Researcher: The target is a DUF4286 domain-containing protein: MILYNITMNVDLRIEREFLRWMKDVHVPDVMNTGLPINNNVLKLLTEIDNGGATYTFQYWFQTMEDFLTYQSRYQSALQQQVADRYTNRYTSFRTLLEEV

The starting binder is a nanobody, numbered sequentially along its chain: DVQLVESGGGLVQPGGSLRLSCAASGFIFLIGAMGWFRQAPGKEREFIGAIDWFDGRTYYAVSEKGRFTISRDNSKNTLYLQMNSLRPEDTAVYYCAASVWQILSGKAEIYNYWGQGTLVTVSS

Computed backbone of the complex, before any changes:
Amino acid sequence: MILYNITMNVDLRIEREFLRWMKDVHVPDVMNTGLPINNNVLKLLTEIDNGGATYTFQYWFQTMEDFLTYQSRYQSALQQQVADRYTNRYTSFRTLLEEV
Amino acid sequence: DVQLVESGGGLVQPGGSLRLSCAASGFIFLIGAMGWFRQAPGKEREFIGAIDWFDGRTYYAVSEKGRFTISRDNSKNTLYLQMNSLRPEDTAVYYCAASVWQILSGKAEIYNYWGQGTLVTVSS
Repeated sequence: MILYNITMNVDLRIEREFLRWMKDVHVPDVMNTGLPINNNVLKLLTEIDNGGATYTFQYWFQTMEDFLTYQSRYQSALQQQVADRYTNRYTSFRTLLEEV
Repeated sequence: DVQLVESGGGLVQPGGSLRLSCAASGFIFLIGAMGWFRQAPGKEREFIGAIDWFDGRTYYAVSEKGRFTISRDNSKNTLYLQMNSLRPEDTAVYYCAASVWQILSGKAEIYNYWGQGTLVTVSS
């Protein structure tokens, strides 16, 4: 299986609203593409003084082909959805992992 | 990996304009920000500006005074540098760079992927 993992550090002042919107709107929109088979939302507990709260948004895909389809058809627009709402309120990076 | 290929360089007269392109391919989902740098012969690499890949906000070097404009086209995965009112001191190899971090910065060390560069020569 393939794990698409987005790590986001968000401004503390918007943390609760951000998490609620992500879970109520954005994550369902990603899942409704029909390509990821599961998701996790996790908070980083071992935070070291970086000025925000860190979350990881994880999407599981059965195959690399399913992930590449998601990337080509949906990923840019869905990430733009987050960027448009929270301009200048977060930083992020992405990793792609394979279950071994 | 992410692969970056610059194009659009060449010879241009002083006062002229030139548009550089940088096409991104491969694992493009990794890109959070992109930037332009340049290096003149015998000089250190110089930051020009950067763009947030998703919201399109730009950040220019303090020394940059509005002759250059950075833009992007996410549908083509392409970064642009529009250069106007070119001067002989703009002669350099121009590099595009991509960061996995969605952060606007002029620090070269945050950029994980670099193109091979395109030469711009401004000469009378």

Modeller: Every structure here, and every gain, loss or tie in binding, is computed rather than measured.

Researcher: Suppose I introduce V to T at binder position 100, in CDR3. What happens to binding?

Modeller: Predicted binding decreases. V100 only grazes the target's S92 and F93, and the more polar threonine mutant has no reliable pose, so the contacts leave the loss unexplained.

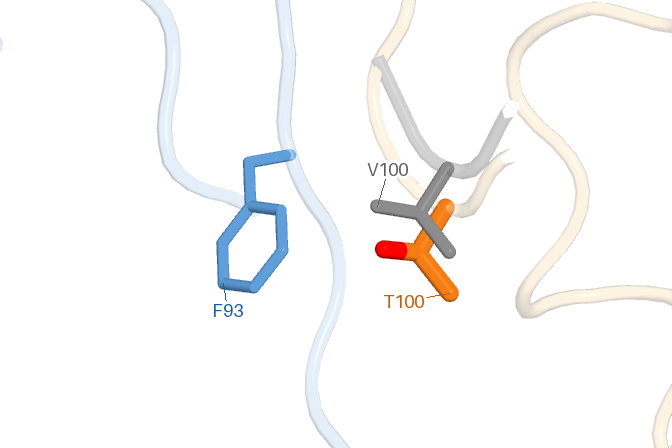
V to T at position 100, with the old side chain gray, the new one orange and the target's F93 blue. The close-ups each come from a single predicted structure, whose polar contacts are dashed; the description keeps to bonds found in a majority of the models.

Researcher: Is binding lower or higher after Q to W at position 102, in CDR3?

Modeller: Lower, by prediction. Q102 hydrogen-bonds to the target's Y90 and S92, rests against Y90 and pairs backbones with S92. The mutant cannot be placed confidently; tryptophan may be too bulky beside this strand.

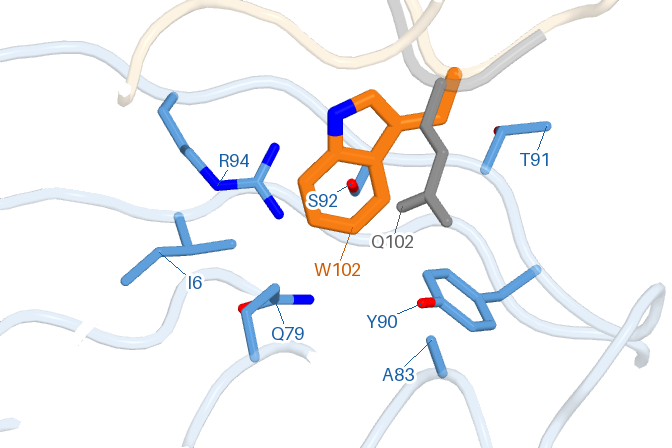
Q to W at position 102, overlaid on the parent's pose, with target residues including Y90, T91 and S92.

Researcher: Does Q to A at position 102 hurt or help?

Modeller: It is predicted to hurt, and no convincing complex emerges. Alanine cannot make glutamine's side-chain hydrogen bonds, which suggests that a polar group matters here.

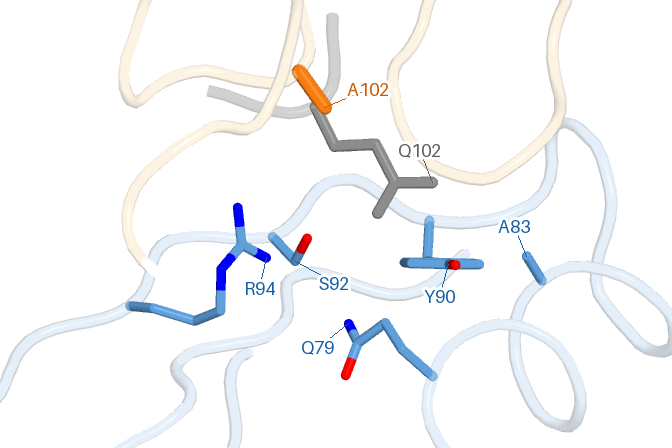
Q to A at position 102, with target residues including Y90 and S92.

Researcher: Does F to A at position 29, in CDR1, strengthen binding?

Modeller: Yes, predicted binding strengthens greatly, and this mutant becomes the parent sequence. F29 lies against the target's Y4, F67, Q71 and L96. A29 nestles against Y4, F67, Q71 and Q75, and its backbone hydrogen-bonds to Y4 and Q71. The binder's G26 also gains a backbone hydrogen bond to target Q71, and binder F27 meets target M64 and L68, though binder R57 loses its packing against target T87. The small methyl group probably lets the whole loop settle against the helical surface.

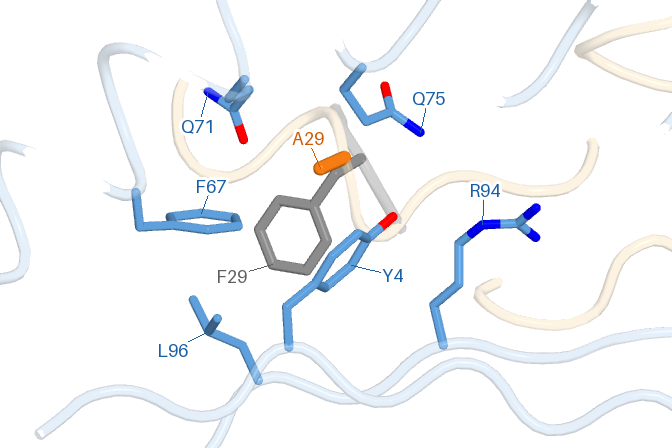
F to A at position 29, with target residues including Y4, F67, Q71 and Q75.

Researcher: What happens if I introduce R to L at position 57, in CDR2?

Modeller: Computed binding decreases. R57 lies against the target's N88 and hydrogen-bonds to it, whereas leucine, with no polar tip, hardly reaches it. A backbone hydrogen bond between binder V100 and target R94 also disappears, and both losses may contribute.

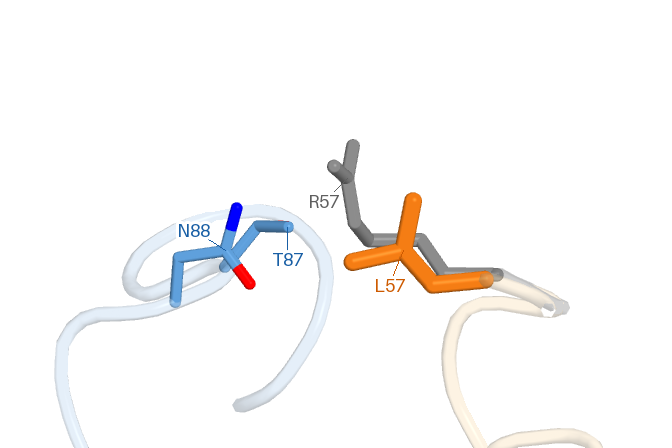
R to L at position 57, with the target's T87 and N88.

Researcher: Is binding lower or higher after A to N at position 29?

Modeller: Much lower, in the prediction, with no dependable pose. The larger, polar asparagine may disturb alanine's close fit against the target's Y4, F67 and Q71.

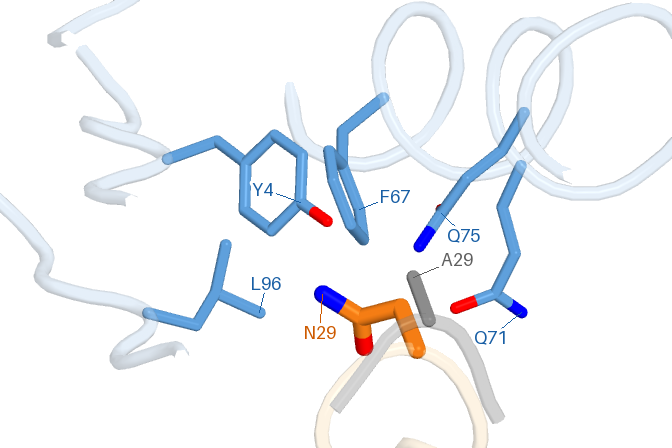
A to N at position 29, with target residues including Y4, F67 and Q71.

Researcher: Say whether L to A at position 30, in CDR1, hurts or helps.

Modeller: It hurts predicted binding badly. L30 covers the target's strand residues R94, T95 and L96. The mutant's placement is uncertain, but alanine is probably too short to supply that packing.

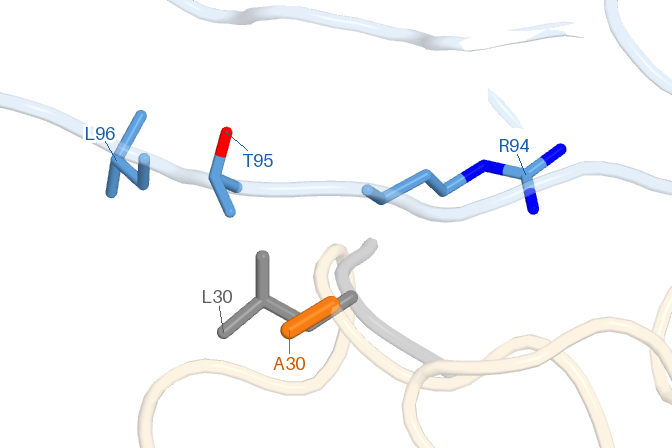
L to A at position 30, with the target's R94, T95 and L96.

Researcher: Does V to L at position 100 strengthen binding?

Modeller: No, modelled binding stays about the same, so the parent sequence keeps valine. V100 pairs backbones with the target's R94, while L100 only brushes S92, F93 and R94. Extra hydrophobic bulk seems to bring no net benefit.

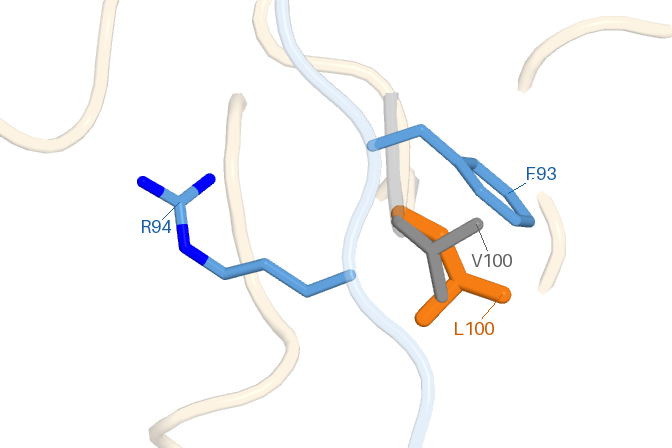
V to L at position 100, with the target's F93 and R94.

Researcher: Suppose I introduce Q to D at position 102. What happens?

Modeller: Predicted binding increases, and the mutation joins the parent sequence. D102 gives up glutamine's contacts with the target's Y90 but keeps the backbone pairing with S92, sits against T91 and S92, and hydrogen-bonds to both the side chain and backbone of S92. Binder D55 also gains a hydrogen bond to target T87. A short hydrogen-bond acceptor appears to suit this strand.

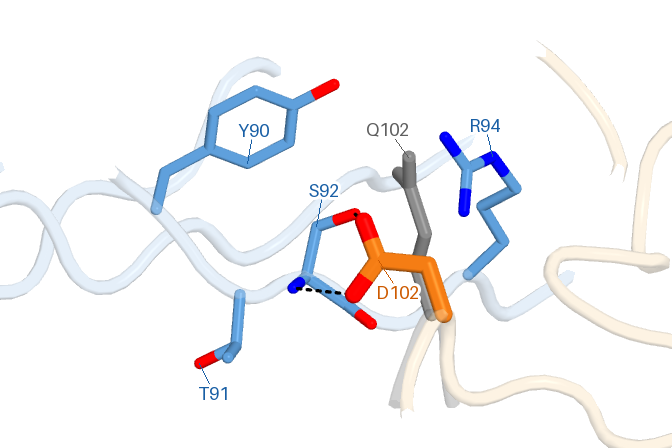
Q to D at position 102, with the target's Y90, T91, S92 and R94.

Researcher: Is binding lower or higher after W to L at position 101, in CDR3?

Modeller: Far lower, as computed. Both residues contact the target's F93, but leucine probably cannot replace a broad aromatic face. The binder also loses the hydrogen bond from D55 to target T87 and the packing of I103 against target T91, so tryptophan may help position other contacts.

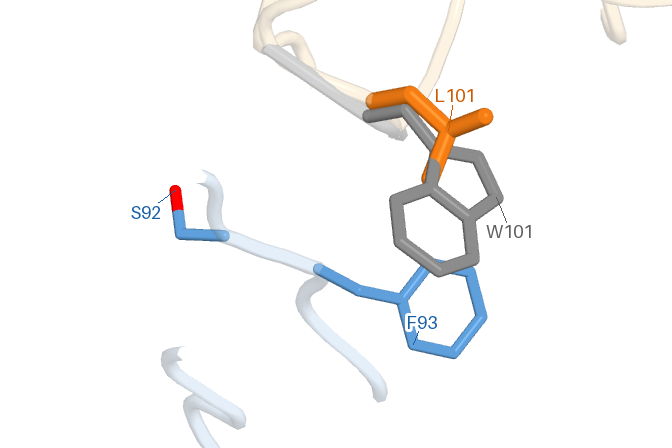
W to L at position 101, with the target's S92 and F93.

Researcher: Does F to E at position 27, in CDR1, hurt or help?

Modeller: It is expected to hurt severely. F27 rests on a hydrophobic patch formed by the target's M64, L68 and L96. The mutant has no trustworthy pose, plausibly because burying a charge there is costly.

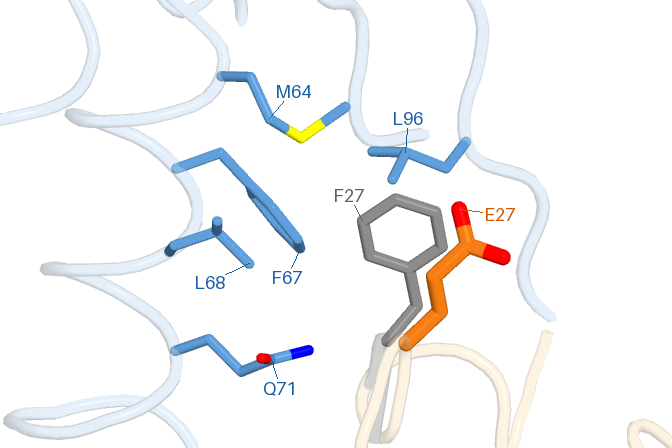
F to E at position 27, with target residues including M64, L68 and L96.

Researcher: Does V to Q at position 100 strengthen binding?

Modeller: Yes, it strengthens predicted binding, and this mutant becomes the parent sequence. Q100 retains valine's backbone pairing with the target's R94, adds a side-chain hydrogen bond to that residue's backbone and lies against F93. Glutamine seems to combine reach with a polar tip, whereas threonine is short and leucine is nonpolar.

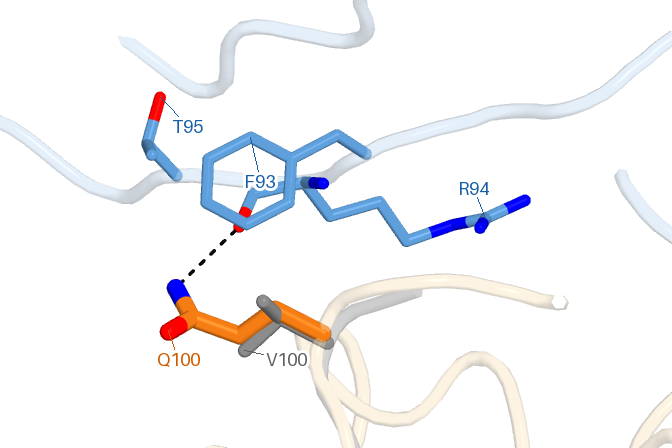
V to Q at position 100, with the target's F93, R94 and T95.

Researcher: What happens if I now introduce A to F at position 29?

Modeller: Predicted binding drops sharply, and the complex cannot be modelled with confidence. Restoring the ring probably pushes CDR1 away from its backbone hydrogen bonds with the target's Y4 and Q71.

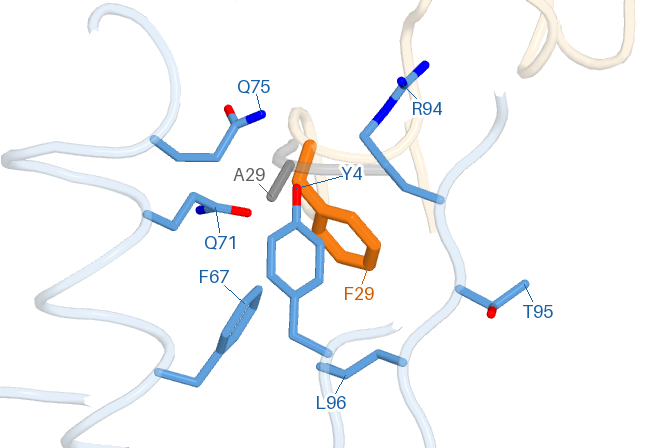
A to F at position 29, with target residues including Y4, F67, Q71 and L96.

Researcher: Is binding lower or higher after A to D at position 29?

Modeller: It is predicted to be much lower. There is no reliable pose to inspect, but aspartate would bring extra size and a charge where alanine meets the target's aromatic Y4 and F67.

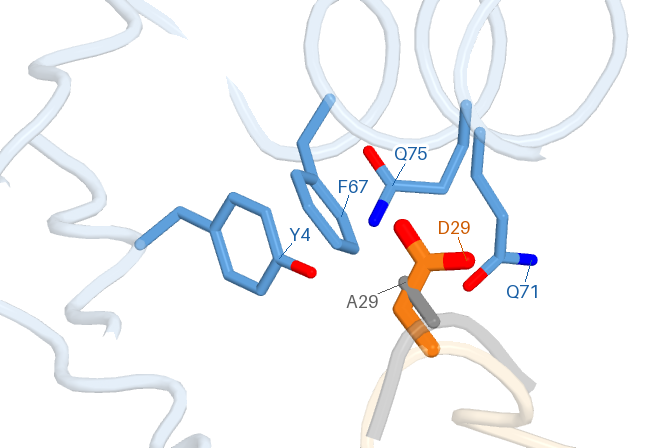
A to D at position 29, with the target's Y4, F67, Q71 and Q75.

Researcher: Say whether I to Q at position 31, in CDR1, hurts or helps.

Modeller: It hurts computed binding greatly. I31 only skims the target's R94 and the mutant's placement is unresolved, so contacts do not explain this. Isoleucine might support the loop's shape.

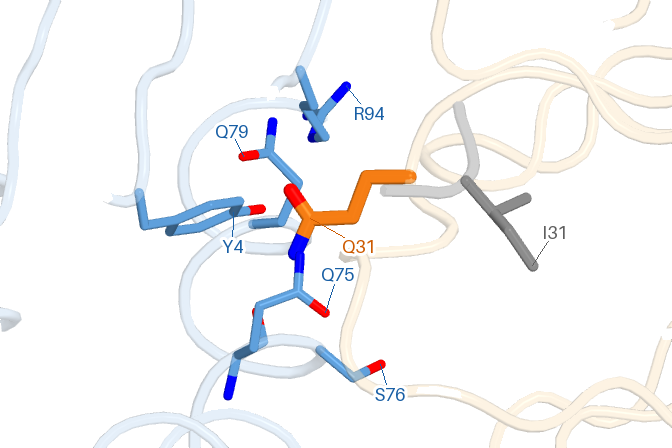
I to Q at position 31, overlaid on the parent's pose, with target residues including Q75, Q79 and R94.

Researcher: Does A to L at position 29 strengthen binding?

Modeller: No, predicted binding gets much weaker. Leucine keeps alanine's packing partners and adds the target's Y70, but its backbone hydrogen-bonds only to Q71, losing Y4. The bond from binder D55 to target T87 also goes, as does the backbone pairing of binder Q100 with target R94. Bulk here seems to shift the wider interface.

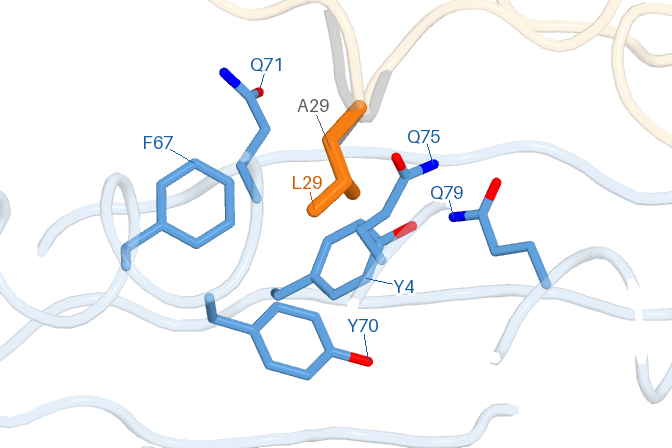
A to L at position 29, with target residues including Y4, F67, Y70 and Q71.

Researcher: Which sequence is best overall?

Modeller: The one combining F to A at position 29, V to Q at position 100 and Q to D at position 102. It has a confidently modelled interface and is predicted to bind far better than the start: DVQLVESGGGLVQPGGSLRLSCAASGFIALIGAMGWFRQAPGKEREFIGAIDWFDGRTYYAVSEKGRFTISRDNSKNTLYLQMNSLRPEDTAVYYCAASQWDILSGKAEIYNYWGQGTLVTVSS

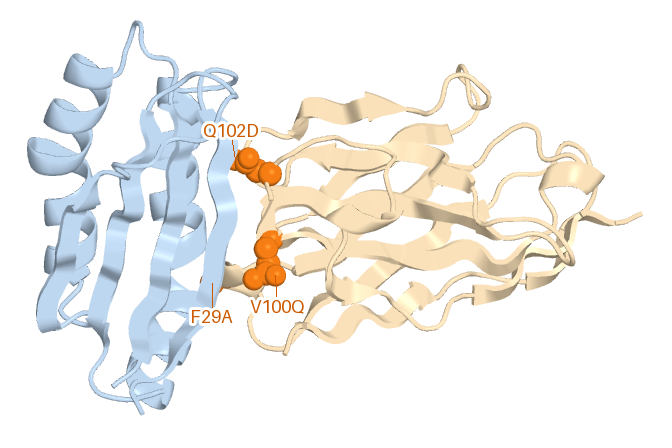
The final complex, with the target pale blue, the binder pale orange and side chains that differ from the start as orange spheres.

Researcher: What does this target want from a binder?

Modeller: In CDR1, the predictions favor a large hydrophobic residue like F27 against the target's M64, L68 and L96, and a tiny A29 that lets the backbone reach target Y4 and Q71. They also favor the binder's aliphatic L30, against target R94 and T95, with I31 retained beside it.

In CDR3, they favor backbone pairing with the target's strand, supported by a long polar Q100 at target R94, an aromatic W101 on target F93 and a short acceptor, D102, at target S92. In CDR2, they favor keeping R57's hydrogen bond to target N88. The binder's F54 and D55 also make contacts, though no mutant tests them.

They argue against enlarging binder position 29, charging 27, shrinking 30 or 101, and placing glutamine at 31, leucine at 57, threonine at 100, or tryptophan or alanine at 102.